# Designing a minibinder against a MaoC-like domain-containing protein

Target sequence: MVKLSEVKVGQEFVDVVKNITREQITKYGNASGDRNPIHMDEKFATDVAGLKGVIAHGLLWMGFVGKFLTQLVDNGKIIKWGGQFRGQVRPGDDVETKVKVTKIEGNKVSVEINQFSSTPIKVEKGGQVVKKFEAEEKGWVDEKDVKEGNIKTKEVPEGTLTYRYRLSFPGTAILELAN

Starting binder: MDVELIAEAADSAFPNISDPDEDETVSLWIDMDDDTATVYLTVTTSDGTETFEITITDEDVDAFERT

Here is the predicted structure of the unmutated complex.
Amino acid sequence: MVKLSEVKVGQEFVDVVKNITREQITKYGNASGDRNPIHMDEKFATDVAGLKGVIAHGLLWMGFVGKFLTQLVDNGKIIKWGGQFRGQVRPGDDVETKVKVTKIEGNKVSVEINQFSSTPIKVEKGGQVVKKFEAEEKGWVDEKDVKEGNIKTKEVPEGTLTYRYRLSFPGTAILELAN
Amino acid sequence: MDVELIAEAADSAFPNISDPDEDETVSLWIDMDDDTATVYLTVTTSDGTETFEITITDEDVDAFERT
């Protein structure tokens, strides 16, 4: 929850939805009625659609943005929100939503939205791969990901995690905050 | 109105936005009101820009909850 009396231009809020699963994607597809086989059928996604596997619905992870905005405004209102569908989210990804305040006009607050997927690839320790994720096994990372600098590392208890960090949804919103 | 249910209803109306062609830019915007939401889908290609509009009501959201 963000209060109008405390909000400042440049302030940033972050939410993470961890480990998107095939079960979650299937449940969303059934609930929404969007049963496009690119979301639900691995063979269709690879052999017919030319994808590297099933992908989550764009509106599933856009919905994570809407949920986060709802939590931020609490008793306030979302006036307008949206953005561009830029990337794909796959099973095993974390989805990170960053909301940054850009403008305050009375009780109306404009924000910039940047949502990213984090795709785990492998964990290494002592020069050895100690864990492979589906993205490594199935080759989801391509030359474009490398050229664009999307491949990152971080230290985790098991060693050094290599992951892909990629923009999925740049957008904006106008919020009405309350005190 | 529940924004996650609005997203589900919009997805039912626009099921093919998740895998745009290489030359497509797909944007979605939602104007919120107390009991309605207006969704604008914008598809931009080399041929130009098309915008599609739907209105989602509380009744529409209730219908999607049952599926």
């Amino acid at each position: 929850m963000v209060k109008l009396s405390e909000v400042k231009v440049g302030q940033e809020f972050v939410d993470v939805v961890k480990n998107i699963t095939r079960e979650q994607i299937t449940k969303y597809g059934n609930a929404s009625g969007d049963r496009n086989p690119i979301h639900m059928d691995e063979k269709f996604a690879t052999d017919v659609a030319g994808l590297k596997g099933v992908i989550a619905h764009g509106l599933l992870w856009m919905g994570f943005v809407g949920k986060f905005l709802t939590q931020l405004v609490d008793n306030g209102k979302i006036i307008k929100w949206g953005g561009q569908f830029r990337g794909q989210v796959r099973p095993g990804d974390d989805v990170e939503t960053k909301v940054k305040v850009t403008k305050i006009e009375g009780n109306k607050v404009s924000v910039e939205i940047n949502q990213f997927s984090s795709t785990p690839i492998k964990v290494e320790k002592g020069g050895q791969v100690v864990k492979k994720f589906e993205a490594e096994e199935k080759g989801w990372v391509d030359e474009k990901d490398v050229k664009e600098g999307n491949i990152k590392t971080k230290e985790v208890p098991e060693g050094t995690l290599t992951y892909r960090y990629r923009l999925s949804f740049p957008g904006t919103a106008i919020l009405e905050l309350a005190n | 109105m529940d924004v996650e249910l609005i997203a589900e209803a919009a997805d039912s109306a626009f099921p093919n936005i998740s895998d745009p062609d290489e030359d497509e830019t797909v944007s979605l915007w939602i104007d919120m009101d107390d009991d309605t939401a207006t969704v604008y889908l914008t598809v931009t290609t080399s041929d130009g820009t098309e915008t599609f509009e739907i209105t989602i009501t509380d009744e529409d959201v209730d219908a999607f909850e049952r599926t």

All structures and binding effects described here are computed predictions rather than experimental measurements.

## Variant 1: V3->A/A10->R

The template, meaning the best design so far, is initially the starting binder. In its first helix, V3 rests against target G66 and A10 grazes target L59. What happens when one shrinks and the other gains a charge?

The pair is predicted to weaken binding greatly. Neither new residue keeps a steady contact, and binder L28 loses target L59. Arginine may suit this nonpolar spot poorly, though either mutation could be responsible.

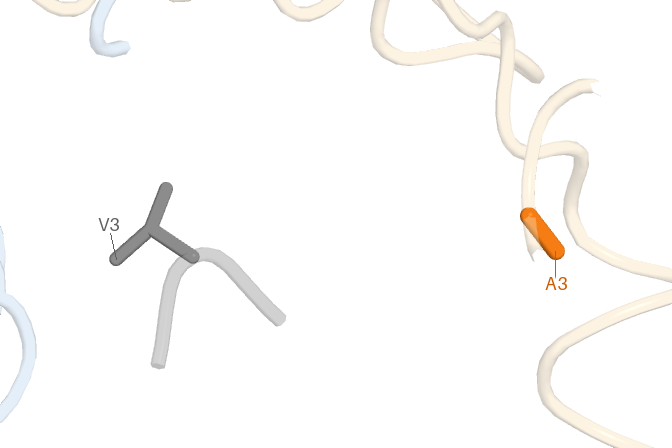
V3->A, with no target residue near enough to draw; close-ups show old side chains in gray, new ones in orange and target residues in blue. Each close-up shows one of several predicted models, with close polar atoms joined by dashes; the description keeps to bonds found in a majority of the models.

## Variant 2: A7->Y/S18->E

Binder A7 lightly touches target Y28, L59 and G63, while S18 meets H57 and hydrogen-bonds to the G58 backbone. Is there room for larger residues?

By the model, this variant is far less likely to bind. Y7 reaches target G63 and W81, and E18 contacts H39, H57 and G58 without the hydrogen bond. Binder E8, L28 and W29 lose contacts, suggesting that the added bulk displaces its surroundings.

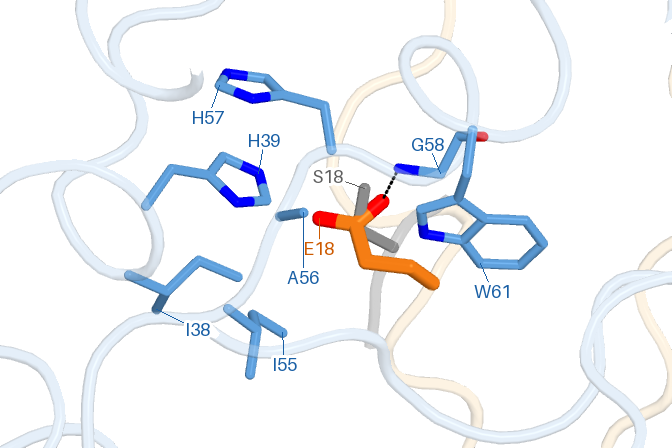
S18->E beside target H39, H57 and G58.

## Variant 3: A10->P/D19->E

Binder A10 skims target L59, and D19 hydrogen-bonds to target Q88. How do a proline and a longer acid fare?

They are predicted to be strongly deleterious. E19 keeps the Q88 bond and adds target L51, but the binder shifts, and V3, E4, E8 and position 10 lose contacts. A proline within the helix plausibly distorts it.

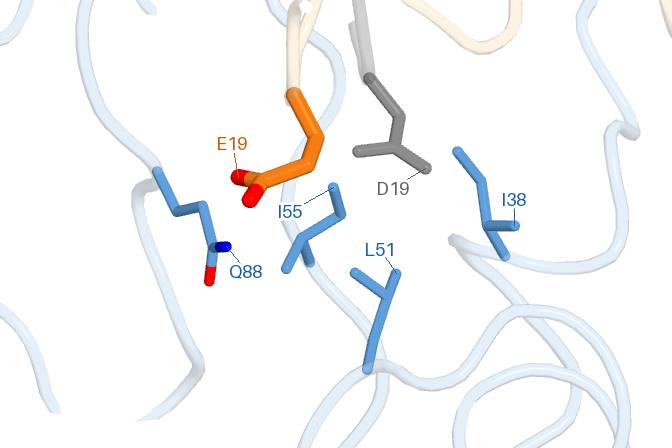
D19->E near target L51 and Q88.

## Variant 4: V26->W/S27->P

Binder V26 lies against target F85 and pairs with its backbone; S27 brushes G83 and Q84. Can this strand take tryptophan and proline?

Predicted binding diminishes sharply, and the model finds no reliable placement for the binder. Proline may disrupt the strand, or tryptophan may crowd F85.

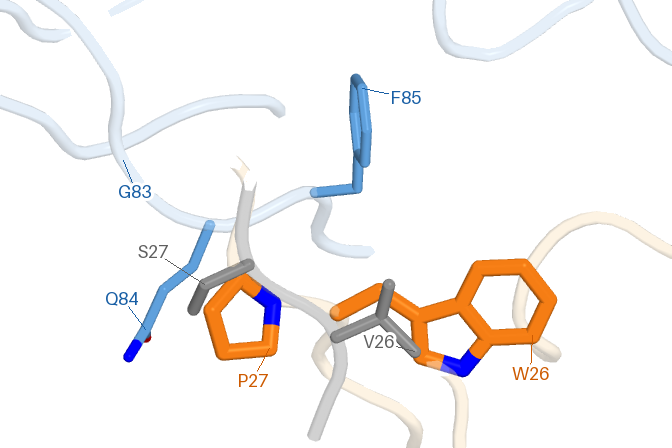
V26->W/S27->P with target G83, Q84 and F85.

## Variant 5: S18->Y/D19->I

In the binder's loop, S18 and D19 hydrogen-bond to target G58 and Q88, respectively. What if both become more hydrophobic?

The change is predicted to be neutral, so the template stays. Y18 bonds to target N36 and touches I38, while I19 lies against W61, G87 and Q88. These contacts may offset the lost bonds.

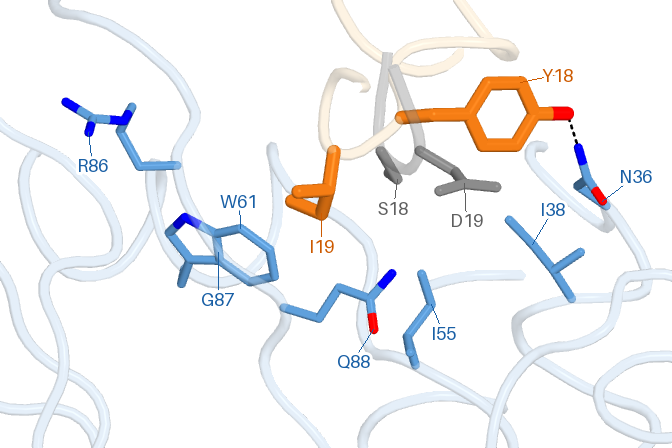
S18->Y/D19->I among target N36, I38, W61 and Q88.

## Variant 6: E8->R/S18->R

Binder E8 leans on target Y28 and S32, and S18 sits by H57 and G58. What do two arginines do?

The model expects them to weaken binding. R8 keeps the same partners, but R18 finds no steady one, and neighboring N16 and I17 lose their hold on the target. Despite new contacts from binder S12 and P20, loop rearrangement seems the likelier cause.

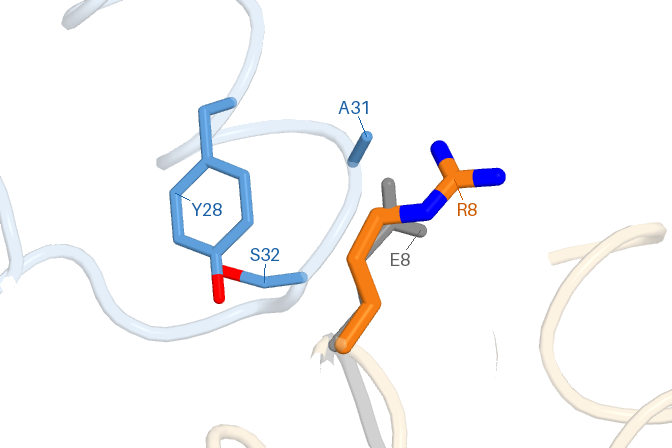
E8->R beside target Y28, A31 and S32.

## Variant 7: A10->D/I30->T

Binder A10 is just within reach of target L59. I30 nestles against target M62 and W81, pairing with the latter's backbone. Can polar residues serve here?

The result is predicted to be highly deleterious, with no dependable bound arrangement. Both mutations put polar groups by hydrophobic side chains, which probably makes burial costly.

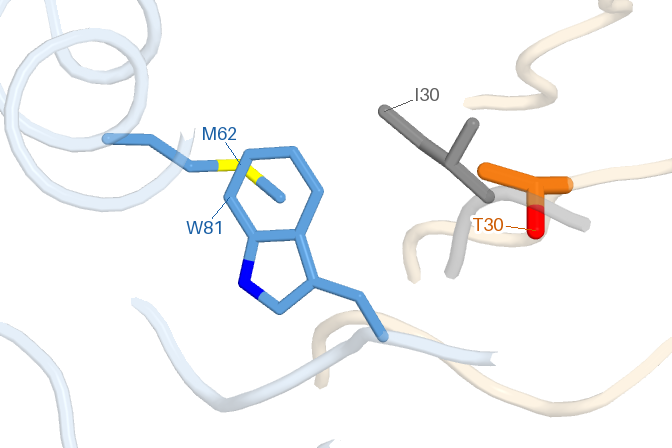
I30->T with target M62 and W81.

## Variant 8: L28->W/F64->W

Binder L28 contacts target L59, M62 and F85 and pairs with the G83 backbone. F64, in the second helix, grazes target A31 and S32. What does tryptophan bring to each?

Binding becomes much less likely, by the model. W28 retains its partners and W64 sits closer against its own, but binder I17 loses L59 and F85, and D19 its Q88 bond. W28 may crowd the loop off their shared patch.

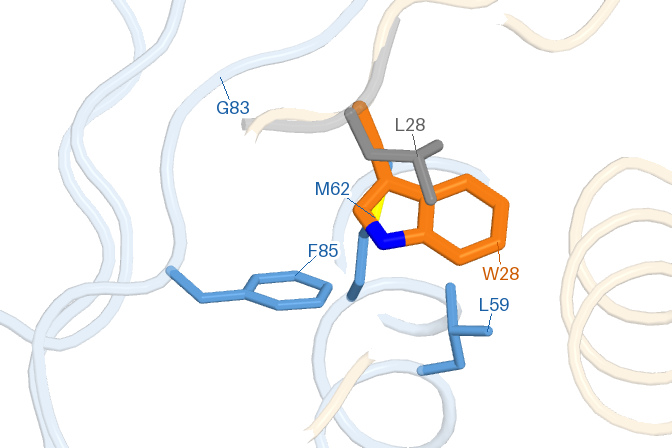
L28->W among target L59, M62, G83 and F85.

## Variant 9: V3->P/S27->R

Binder V3 touches target G66, while S27 only skims G83 and Q84. How does proline here combine with arginine?

Together they are predicted to strengthen binding, and this variant becomes the template. P3 adds target I78 and W81, R27 settles against G83 and Q84, and binder E4 gains G63. Proline is often tolerated in a helix's first turn, where its ring may fill a hydrophobic nook. Neither mutation is tested alone.

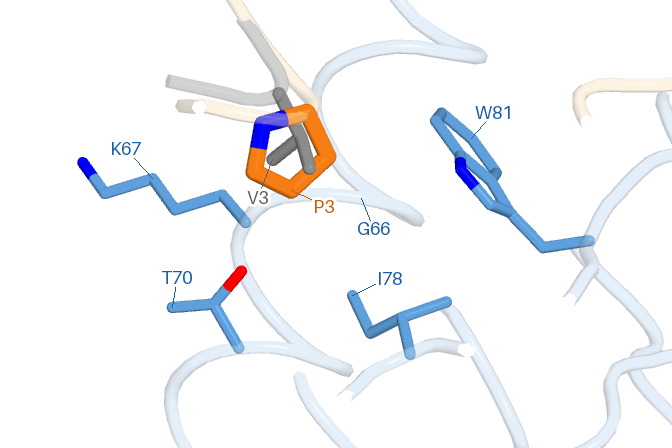
V3->P near target G66, I78 and W81.

## Variant 10: W29->D/I54->L

Binder W29 covers target W81, G82, G83 and T172; I54 has no steady target contact. How much does the large ring matter?

Predicted binding is about unchanged, and the template is kept. D29 barely reaches the target strand and L54 stays off the interface. Binder D31 gains a salt bridge to target K80, perhaps compensating for the ring.

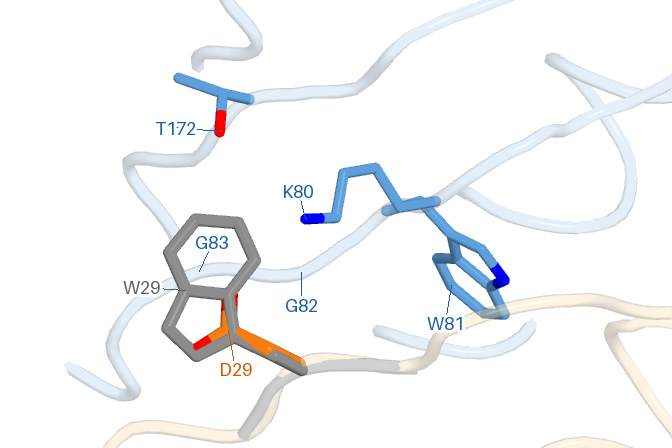
W29->D along target K80 to G83 and T172.

## Variant 11: L28->I/I30->V

Both binder residues touch target M62, with L28 also on L59 and F85, and I30 on W81. What follows from conservative swaps?

The predicted effect is neutral, and neither is carried forward. Backbone pairing survives; I28 trades target L59 for F169, and V30 loses M62. Binder A7 and A10 take up L59 as I17 lets go, so the packing seems merely redistributed.

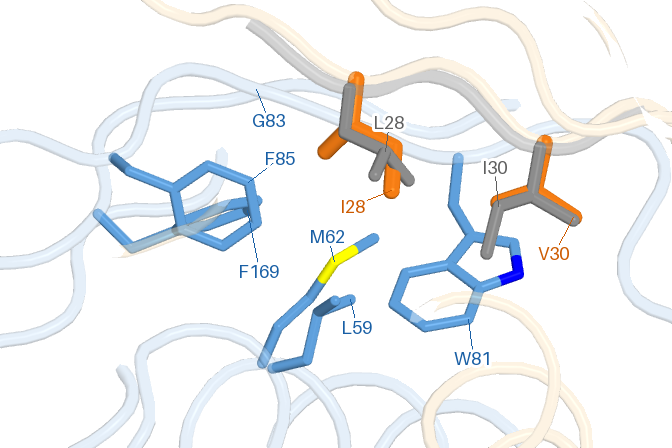
L28->I/I30->V with target L59, M62, W81, F85 and F169.

## Variant 12: N16->D/D31->L

Binder N16 now only brushes target N36, and D31 lies against target K80. What if one gains a charge and the other loses it?

The model finds binding about as likely, leaving the template in place. D16 hydrogen-bonds to target N36 and H39 but approaches target D34, whose like charge may cancel the gain. L31 hardly touches I79 and K80.

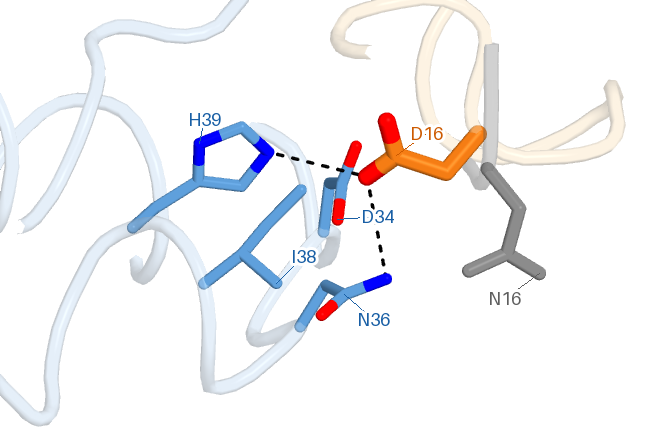
N16->D near target D34, N36 and H39.

## Variant 13: V26->A/I30->K

Binder V26 rests on target F85, and I30 on M62 and W81. Can alanine and lysine stand in?

They are predicted to diminish binding drastically, leaving no trustworthy complex. Alanine offers less surface and favors strands less, while lysine would probably bury a charge.

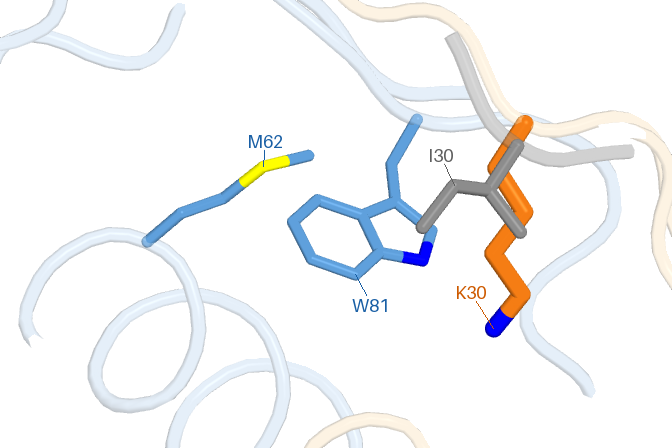
I30->K with target M62 and W81.

## Variant 14: E8->M/S12->N

Binder E8 contacts target Y28 and S32, and S12 hydrogen-bonds to the S32 backbone. What do methionine and asparagine change?

This pair is predicted to boost binding and becomes the new template. M8 adds target A31, N12 keeps the hydrogen bond, and binder A10 closes onto target L59. An uncharged, flexible side chain may suit the Y28 surface, although N12 could also contribute.

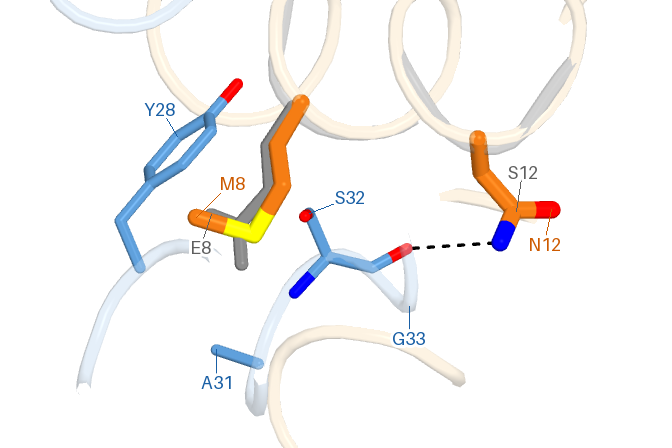
E8->M/S12->N beside target Y28, A31, S32 and G33.

## Variant 15: A7->V/I30->V

Binder A7 grazes target Y28, L59, G63 and W81, while I30 contacts M62 and W81. What happens when one grows and the other shrinks?

The exchange is predicted to be neutral, so the template stands. V7 meets target L59, M62 and W81, possibly covering for V30's loss of M62. Binder A10 loses L59, and N16 its bond to N36.

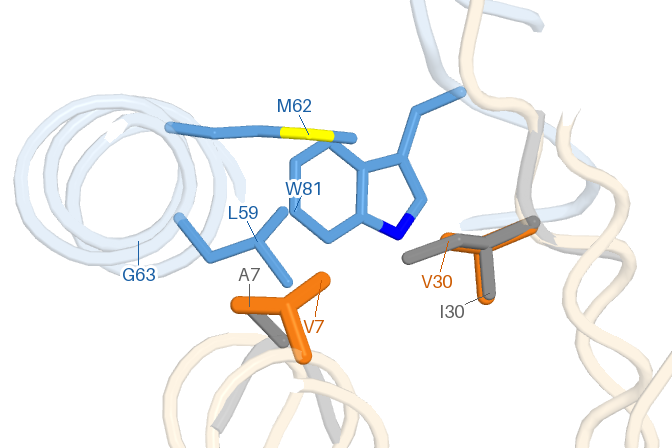
A7->V/I30->V with target L59, M62, G63 and W81.

## The final design and what the target wants

The best design is variant 14, carrying V3->P/E8->M/S12->N/S27->R. By the model, it is far more likely to bind than the starting design, and its interface is confidently predicted.

Final binder: MDPELIAMAADNAFPNISDPDEDETVRLWIDMDDDTATVYLTVTTSDGTETFEITITDEDVDAFERT

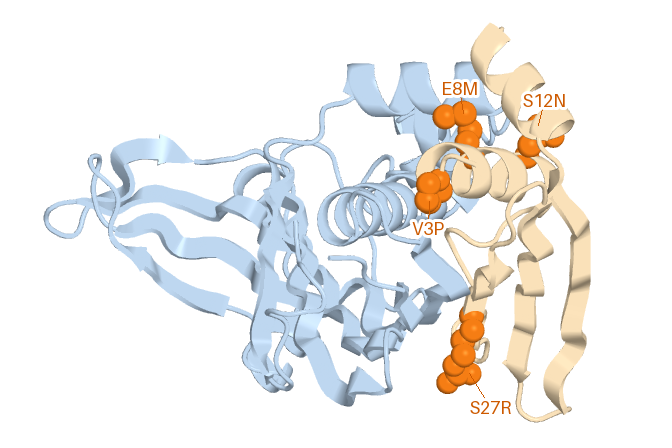
The final complex, with the target pale blue, the binder pale orange and side chains that differ from the start as orange spheres.

The predictions favor a binder strand whose positions 26, 28, 30 and 32 pair with the backbone of target F85, G83, W81 and I79. Their side chains should be medium-sized and hydrophobic, covering that strand along with target L59 and M62. Isoleucine at 28 and valine at 30 are tolerated.

On the binder's helix, the model prefers proline at 3 together with the strand's arginine at 27, and methionine at 8 together with asparagine at 12. Small nonpolar residues suit 7 and 10. The final loop places I17 on target L59 and F85, with hydrogen bonds to N36, G58 and Q88. Positions 16, 18, 19, 29 and 31 accept some substitutions.

The predictions argue against charge or proline at 10, proline at 27, polar residues at 30, long charged residues at 18, and large rings at 7, 26 or 28. Each warning comes from a double mutant, so individual blame remains an inference.